# Reading a nanobody interface with an RlpA-like protein

The starting design is a nanobody that sets all three of its CDR loops against a largely acidic surface. Its target is an RlpA-like double-psi beta-barrel domain-containing protein from Actinomycetes. All structures and binding effects here are computed, not measured.

Target sequence: MKRLRTALPVTALTLAVVLGTAGPSNAATTYETEVTAFAAGDNDPVGGAIAYPGGAPRHSTAGGVGTYDDPITVAAYAPALPVGTRIYLSYVKKYFIMEDLCGACRDDWNGSGTRRVDIWIGYYEGTSAELCENRLTLASTSMVVDPDRGLPVDTTPLLGPNGCYL

Starting nanobody: ELQLVESGGGLVQAGGSLTVSCAASGRTFSIFRMAWSRQAPGKERELVAGIRNIGITTYADTVKGRFTISRDNAKNTLYLQMNSLKPEDTAMYYCAAVFPKHSYLLDGLRYWGQGTQVTVSG

Structure prediction before any mutation:
Amino acid sequence: MKRLRTALPVTALTLAVVLGTAGPSNAATTYETEVTAFAAGDNDPVGGAIAYPGGAPRHSTAGGVGTYDDPITVAAYAPALPVGTRIYLSYVKKYFIMEDLCGACRDDWNGSGTRRVDIWIGYYEGTSAELCENRLTLASTSMVVDPDRGLPVDTTPLLGPNGCYL
Amino acid sequence: ELQLVESGGGLVQAGGSLTVSCAASGRTFSIFRMAWSRQAPGKERELVAGIRNIGITTYADTVKGRFTISRDNAKNTLYLQMNSLKPEDTAMYYCAAVFPKHSYLLDGLRYWGQGTQVTVSG
């Protein structure tokens, strides 16, 4: 996928009008976090149920494409990452939104104060999903909390029919 | 389904050492958070040690400095090296596992082996 360049052609007025509908965002903050991943096959129950469903940009079940306006479901522990918080993970070039509970994230936070997020990778089960979860797992990576629009986005799914796209 | 089979238990003299192992099959071993728990006669089951899929370990205070948990993802095997064994370490030792997202405290562990007996005499 090509990098999106923020070139402002003669139609930049139209783009500014679209951006003018967004309210001011909070100041972005960058943390280091552990990242793991989950798919439908290792959710409980199996499937896309999430603990904190909501309306756009949040979802009724796990989903999202990784854009600012349709961010991918992330599971976390609410005291460490409040429900409804948007984040950006640069290593996968995608936006996520906190809308699900991660029990391991809770145990890590309460035990050692370690930050961890668990990212949704789709309605897949079995070995290919599990191997992709391993490839996506990082002990530490940069996480931008309350990110601005316009960060580089790659909407190619992390897990597809031909395997893991990282 | 992830299947777990423990081995290597036995009788050992106090102060001695023993390694127990857990062979995993049926699922991708490397994604799971793994744990050893134990249950002594007449006592509640307790967590002994845990290891994340990325190798980070935790230990119960009663075994810190004496026990070492490790994993070999290429061989689908979990290990517990037990040194400086005491009679109070006598228990049935269980291998356990859980998916990365789920609670890894005792009540969250989803997959269990049948156990291997460790008996420390003297």

Numbering runs sequentially along each chain, not by an antibody scheme, and residues belong to the binder unless marked as the target's. CDR1 lies along the helix bearing target E130 and N134, and CDR2 reaches target E34, D108 and A139. CDR3 spreads from target D42 across to target D107.

Each round is compared with the reference, the best design so far, which is initially the starting nanobody.

## The CDR3 loop

Round 1. The predicted affinity conferred by Y to P at position 104 trails that of the reference by far. Y104 rests against target A104 and D107 and hydrogen bonds to target D107 and D108, while the variant has no reliable pose. Proline lacks both the phenol group and a backbone NH, which may explain the loss.

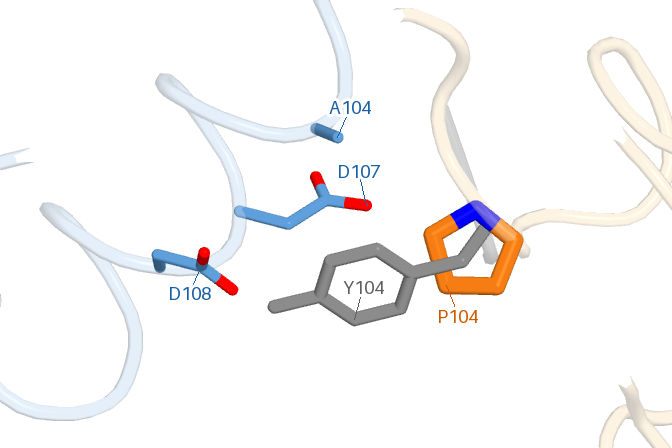
Y to P at position 104, with the old side chain gray, the new one orange, and target A104, D107 and D108 blue. Here and below, any dashes link polar atoms that lie close in one sampled model; some don't hold up in repeat predictions, and the text doesn't count them.

Round 2. The mutant with K to M at position 101 should bind far less avidly than the reference, according to the prediction. K101 forms a salt bridge with target D100, hydrogen bonds to target N43 and lies against target F38. The variant cannot be placed with confidence, plausibly because methionine offers length without charge.

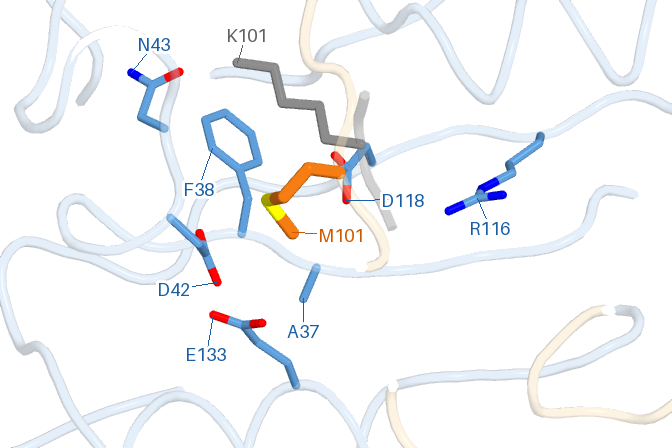
K to M at position 101, with target F38, D42, N43 and D118.

## CDR1 and its neighbours on the target

Round 3. Introducing T to A at position 28 is expected to make binding much weaker. T28 hydrogen bonds to target E130 through both backbone and side chain. Alanine has no hydroxyl, a likely cause, although the new pose is too uncertain to interpret.

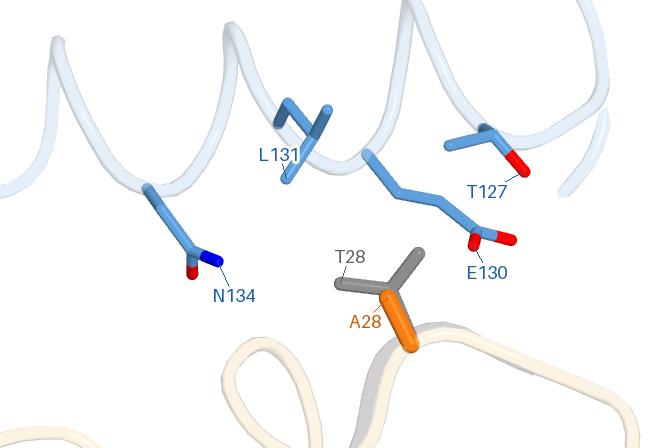
T to A at position 28, laid onto the earlier pose, with target T127, E130, L131 and N134.

Round 4. With R to Y at position 33, computed affinity is greatly increased relative to the reference. R33 forms a salt bridge with target D108 but also sits near the positive target R116. Y33 instead leans against that arginine and hydrogen bonds to it. Trading repulsion for contact apparently outweighs losing the salt bridge and a bond from Y104 to the backbone of target D107. Y33 is carried forward.

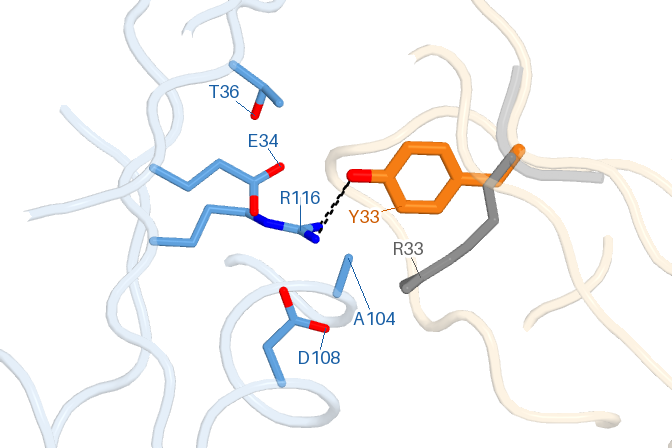
R to Y at position 33, with target E34, D108 and R116.

Round 5. The prediction is that Y to G at position 33 greatly weakens binding. Glycine gives up the interactions with target R116 and makes no lasting contact of its own. Since it too is neutral, tyrosine probably contributes more than the removal of a charge. Y33 stays.

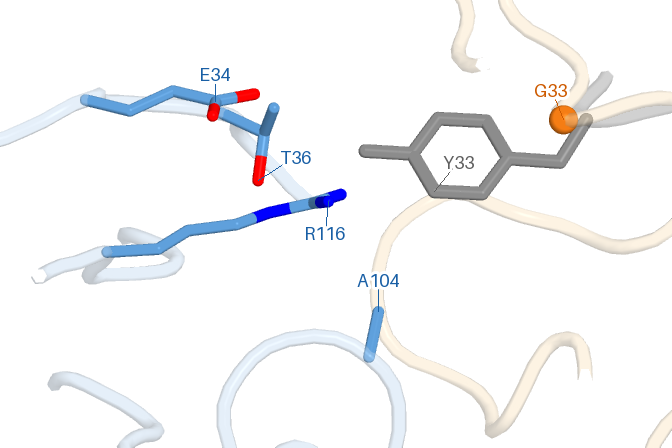
Y to G at position 33, with target E34, T36 and R116.

## Around the acidic patches

Round 6. The modelled affinity conferred by S to E at position 103 together with L to Y at position 105 falls far below that of the reference. S103 and L105 both hydrogen bond to target D107, the latter through its backbone, and the variant finds no dependable pose. Glutamate may be repelled by that aspartate, but the two substitutions cannot be judged separately.

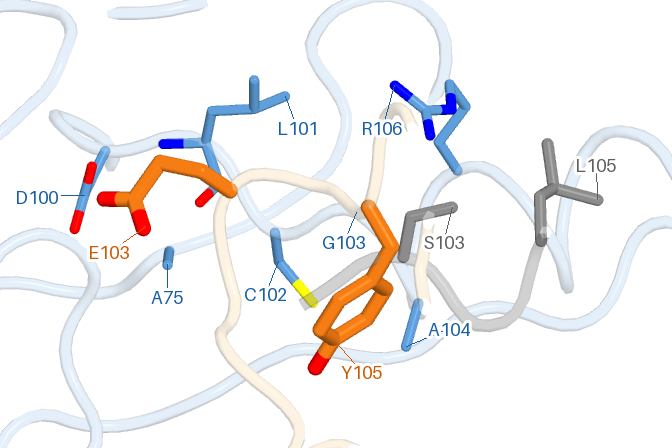
S to E at position 103 and L to Y at position 105, laid onto the earlier pose, with target D100, G103, A104 and R106.

Round 7. The mutant with R to N at position 52 is predicted to bind far less avidly than the reference. R52 forms salt bridges with target E34 and D108, and no trustworthy pose emerges without it. Like R33, it lies near target R116, but here the attractions seem worth the repulsion.

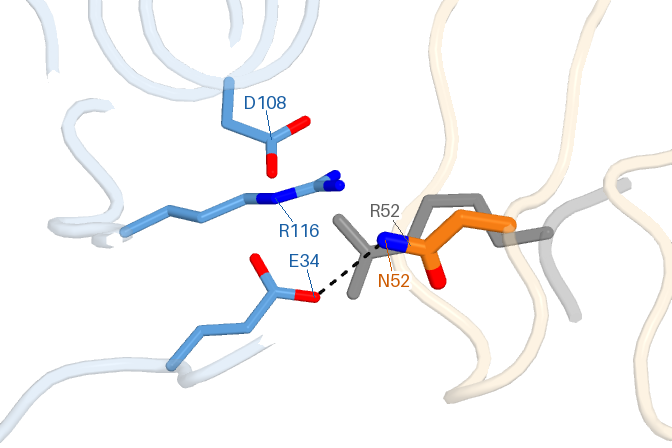
R to N at position 52, with target E34, D108 and R116.

Round 8. Introducing K to F at position 101 should make modelled binding much weaker. A phenyl ring cannot reproduce lysine's polar bonds to target D100 and N43, and the variant's placement is unresolved. As with methionine, hydrophobic bulk appears insufficient here.

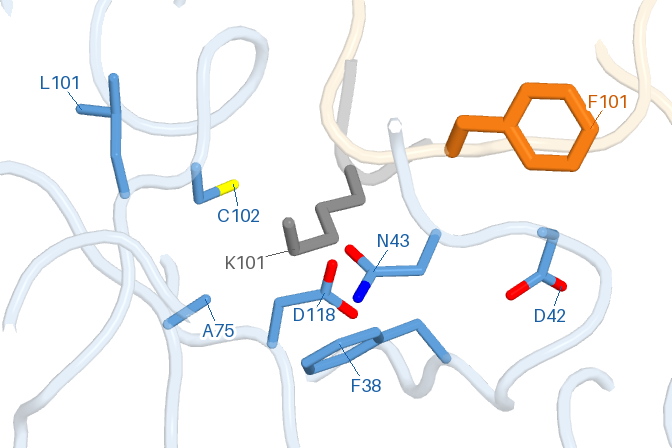
K to F at position 101, with target F38, N43, A75 and D118.

## Polar and nonpolar contacts across the loops

Round 9. With T to N at position 28, predicted affinity is decreased relative to the reference. N28 still touches target E130 but loses threonine's hydrogen bonds to it. Taken with the alanine result, this suggests that the placement of the hydroxyl matters more than polarity alone.

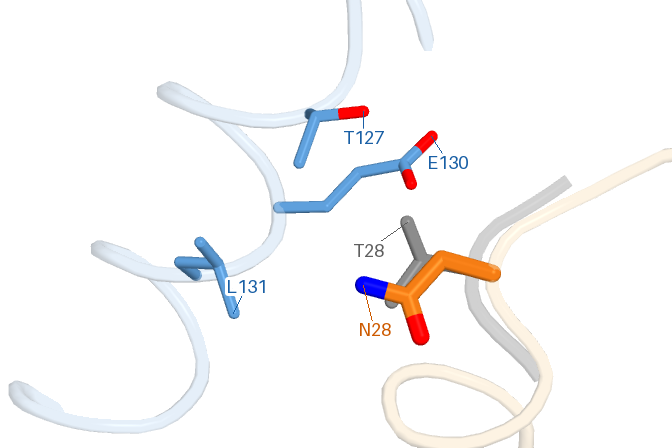
T to N at position 28, with target T127, E130 and L131.

Round 10. The expectation is that Y to T at position 104 sharply weakens binding. In this reference, Y104 lies against target D107 and bonds to it through the backbone. Threonine retains a backbone NH yet yields no convincing pose, so the tyrosine side chain itself probably matters.

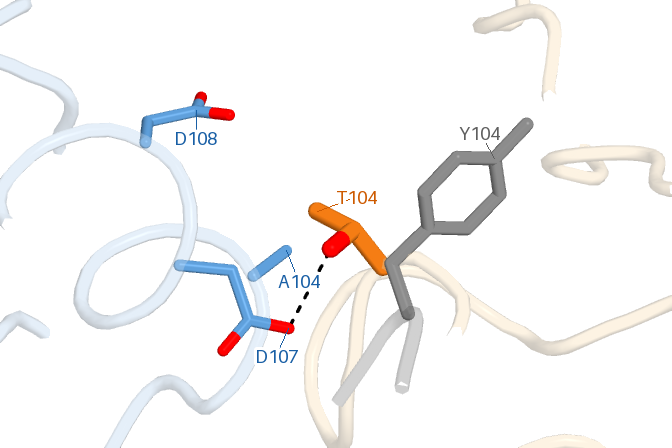
Y to T at position 104, with target A104, D107 and D108.

Round 11. The computed affinity conferred by I to P at position 54 lags far behind that of the reference. I54 nestles against target E34, T137 and A139, whereas proline reaches only the last. Reduced contact and a constrained CDR2 backbone may both contribute, despite a new hydrogen bond from N53 to target N134.

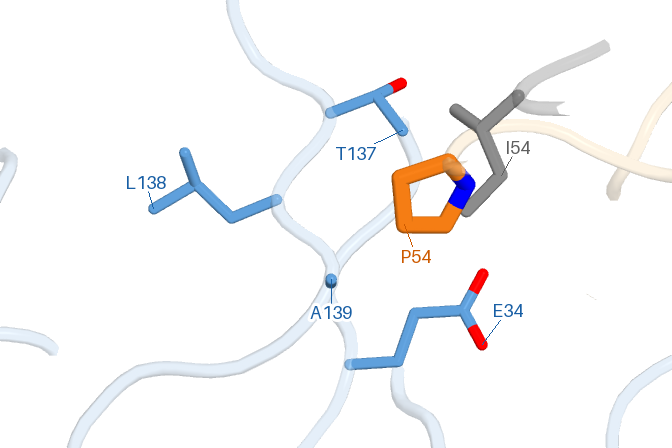
I to P at position 54, with target E34, T137 and A139.

## Along the helix bearing target N134

Round 12. The mutant with I to H at position 31 is expected to bind more avidly than the reference. Isoleucine simply rests against target E130 and N134. Histidine keeps contact with target E130 and hydrogen bonds to target E133 and N134, which seems to suit this polar helix face. H31 joins Y33 in the reference.

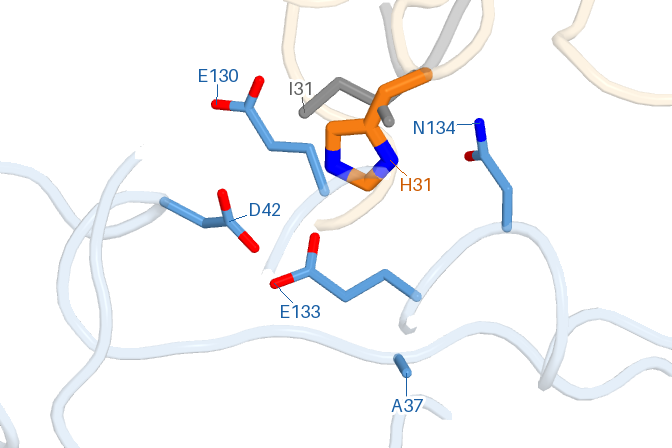
I to H at position 31, with target E130, E133 and N134.

Round 13. Adding S to Q at position 30 and N to Y at position 53 is predicted to make binding weaker. Q30 loses serine's hydrogen bond to target N134 and only grazes the helix. Y53 makes fuller contact with target N134 and T137 than asparagine does, but Y33 parts from target R116. The lost interactions may outweigh the gains, though neither substitution can be blamed alone.

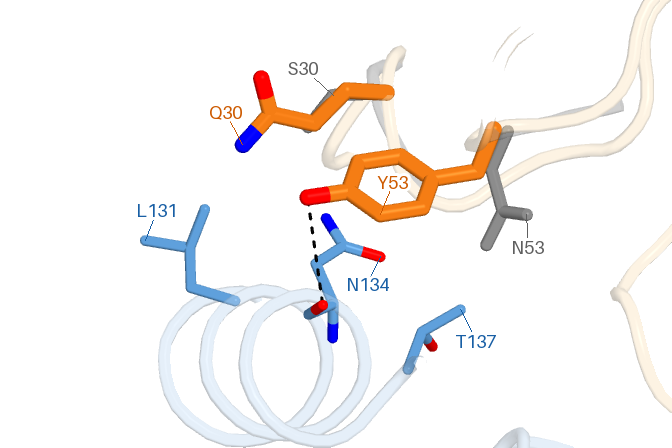
S to Q at position 30 and N to Y at position 53, with target L131, N134 and T137.

## CDR3 and its border with CDR1

Round 14. With Y to H at position 104, modelled affinity is greatly decreased relative to the reference. Here Y104 contacts target A104 and D107 and hydrogen bonds to target D108, while the variant has no settled placement. An aromatic ring alone seems inadequate, perhaps because histidine lacks tyrosine's reach.

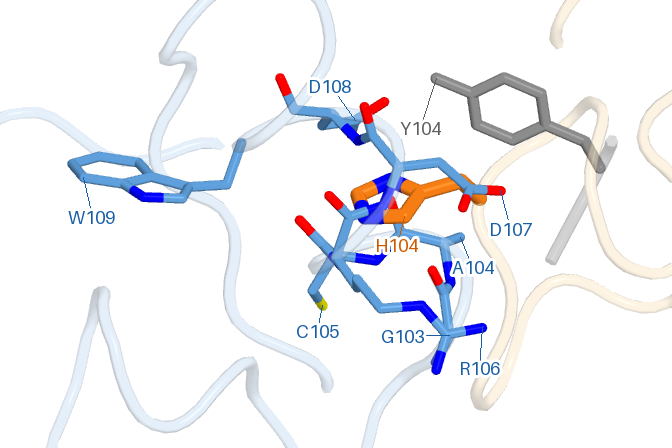
Y to H at position 104, laid onto the earlier pose, with target A104, D107 and D108.

Round 15. The prediction is that H to I at position 31, combined with F to H at position 99, strengthens binding. Restoring I31 sacrifices the hydrogen bonds to target E133 and N134. Where F99 only touches target D42, however, H99 also meets target F38 and hydrogen bonds to target D42, E133 and the backbone of target A37. R27 gains a salt bridge with target D42 as well.

Both substitutions are carried forward. This design differs from the round 4 reference only at position 99, so H99 is the likely source of the gain.

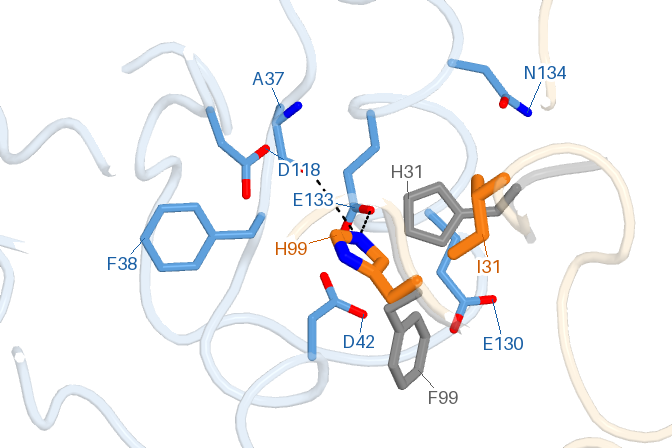
H to I at position 31 and F to H at position 99, with target A37, F38, D42, E130 and E133.

Round 16. The predicted affinity conferred by K to R at position 101 roughly equals that of the reference. Arginine preserves the bonds to target D100 and N43 and adds a salt bridge with target D118. Contact with target A75 disappears, as does the bond from H99 to target A37, so gains and losses may cancel. Positive charge appears to be the shared requirement, and K101 stays.

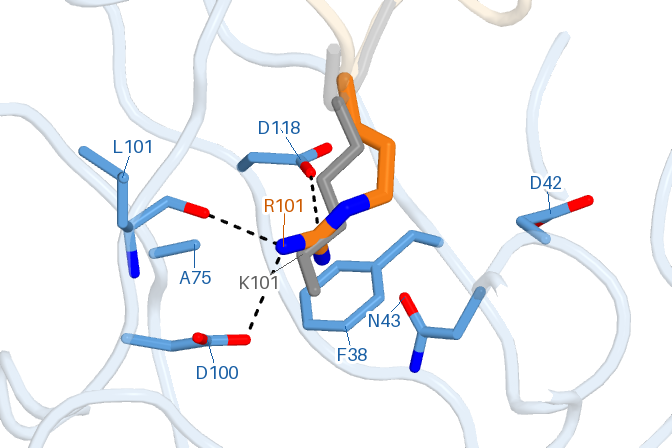
K to R at position 101, with target F38, N43, D100 and D118.

## What this target wants from a binder

The best design overall is that of round 15, predicted to bind far better than the start. It carries R to Y at position 33 and F to H at position 99.

Final nanobody: ELQLVESGGGLVQAGGSLTVSCAASGRTFSIFYMAWSRQAPGKERELVAGIRNIGITTYADTVKGRFTISRDNAKNTLYLQMNSLKPEDTAMYYCAAVHPKHSYLLDGLRYWGQGTQVTVSG

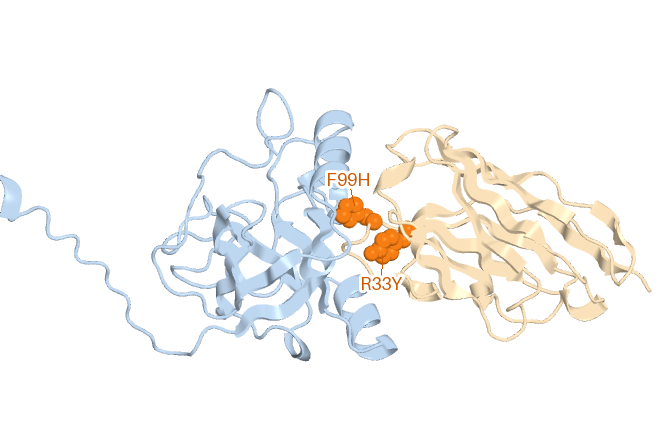
The whole final complex, with the target pale blue, the binder pale orange, and side chains that differ from the start as orange spheres.

The predictions favor positive side chains where they meet acids directly: lysine or arginine at position 101 for target D100, and R52 for target E34 and D108. At position 33, beside target R116, they prefer neutral tyrosine to arginine or glycine.

They also favor well-placed hydrogen bonds, from T28 to target E130, H99 to target D42 and E133, and Y104 to target D107 and D108. Histidine helps at position 31 alongside F99, but its combination with H99 is untested. I54 supplies useful nonpolar contact.

The changes they disfavor are hydrophobic replacements at position 101, proline at 54 or 104, smaller side chains at 52 or 104, and loss of the hydroxyl at 28. E103 with Y105, and Q30 with Y53, are disfavored as pairs, with their individual effects unknown.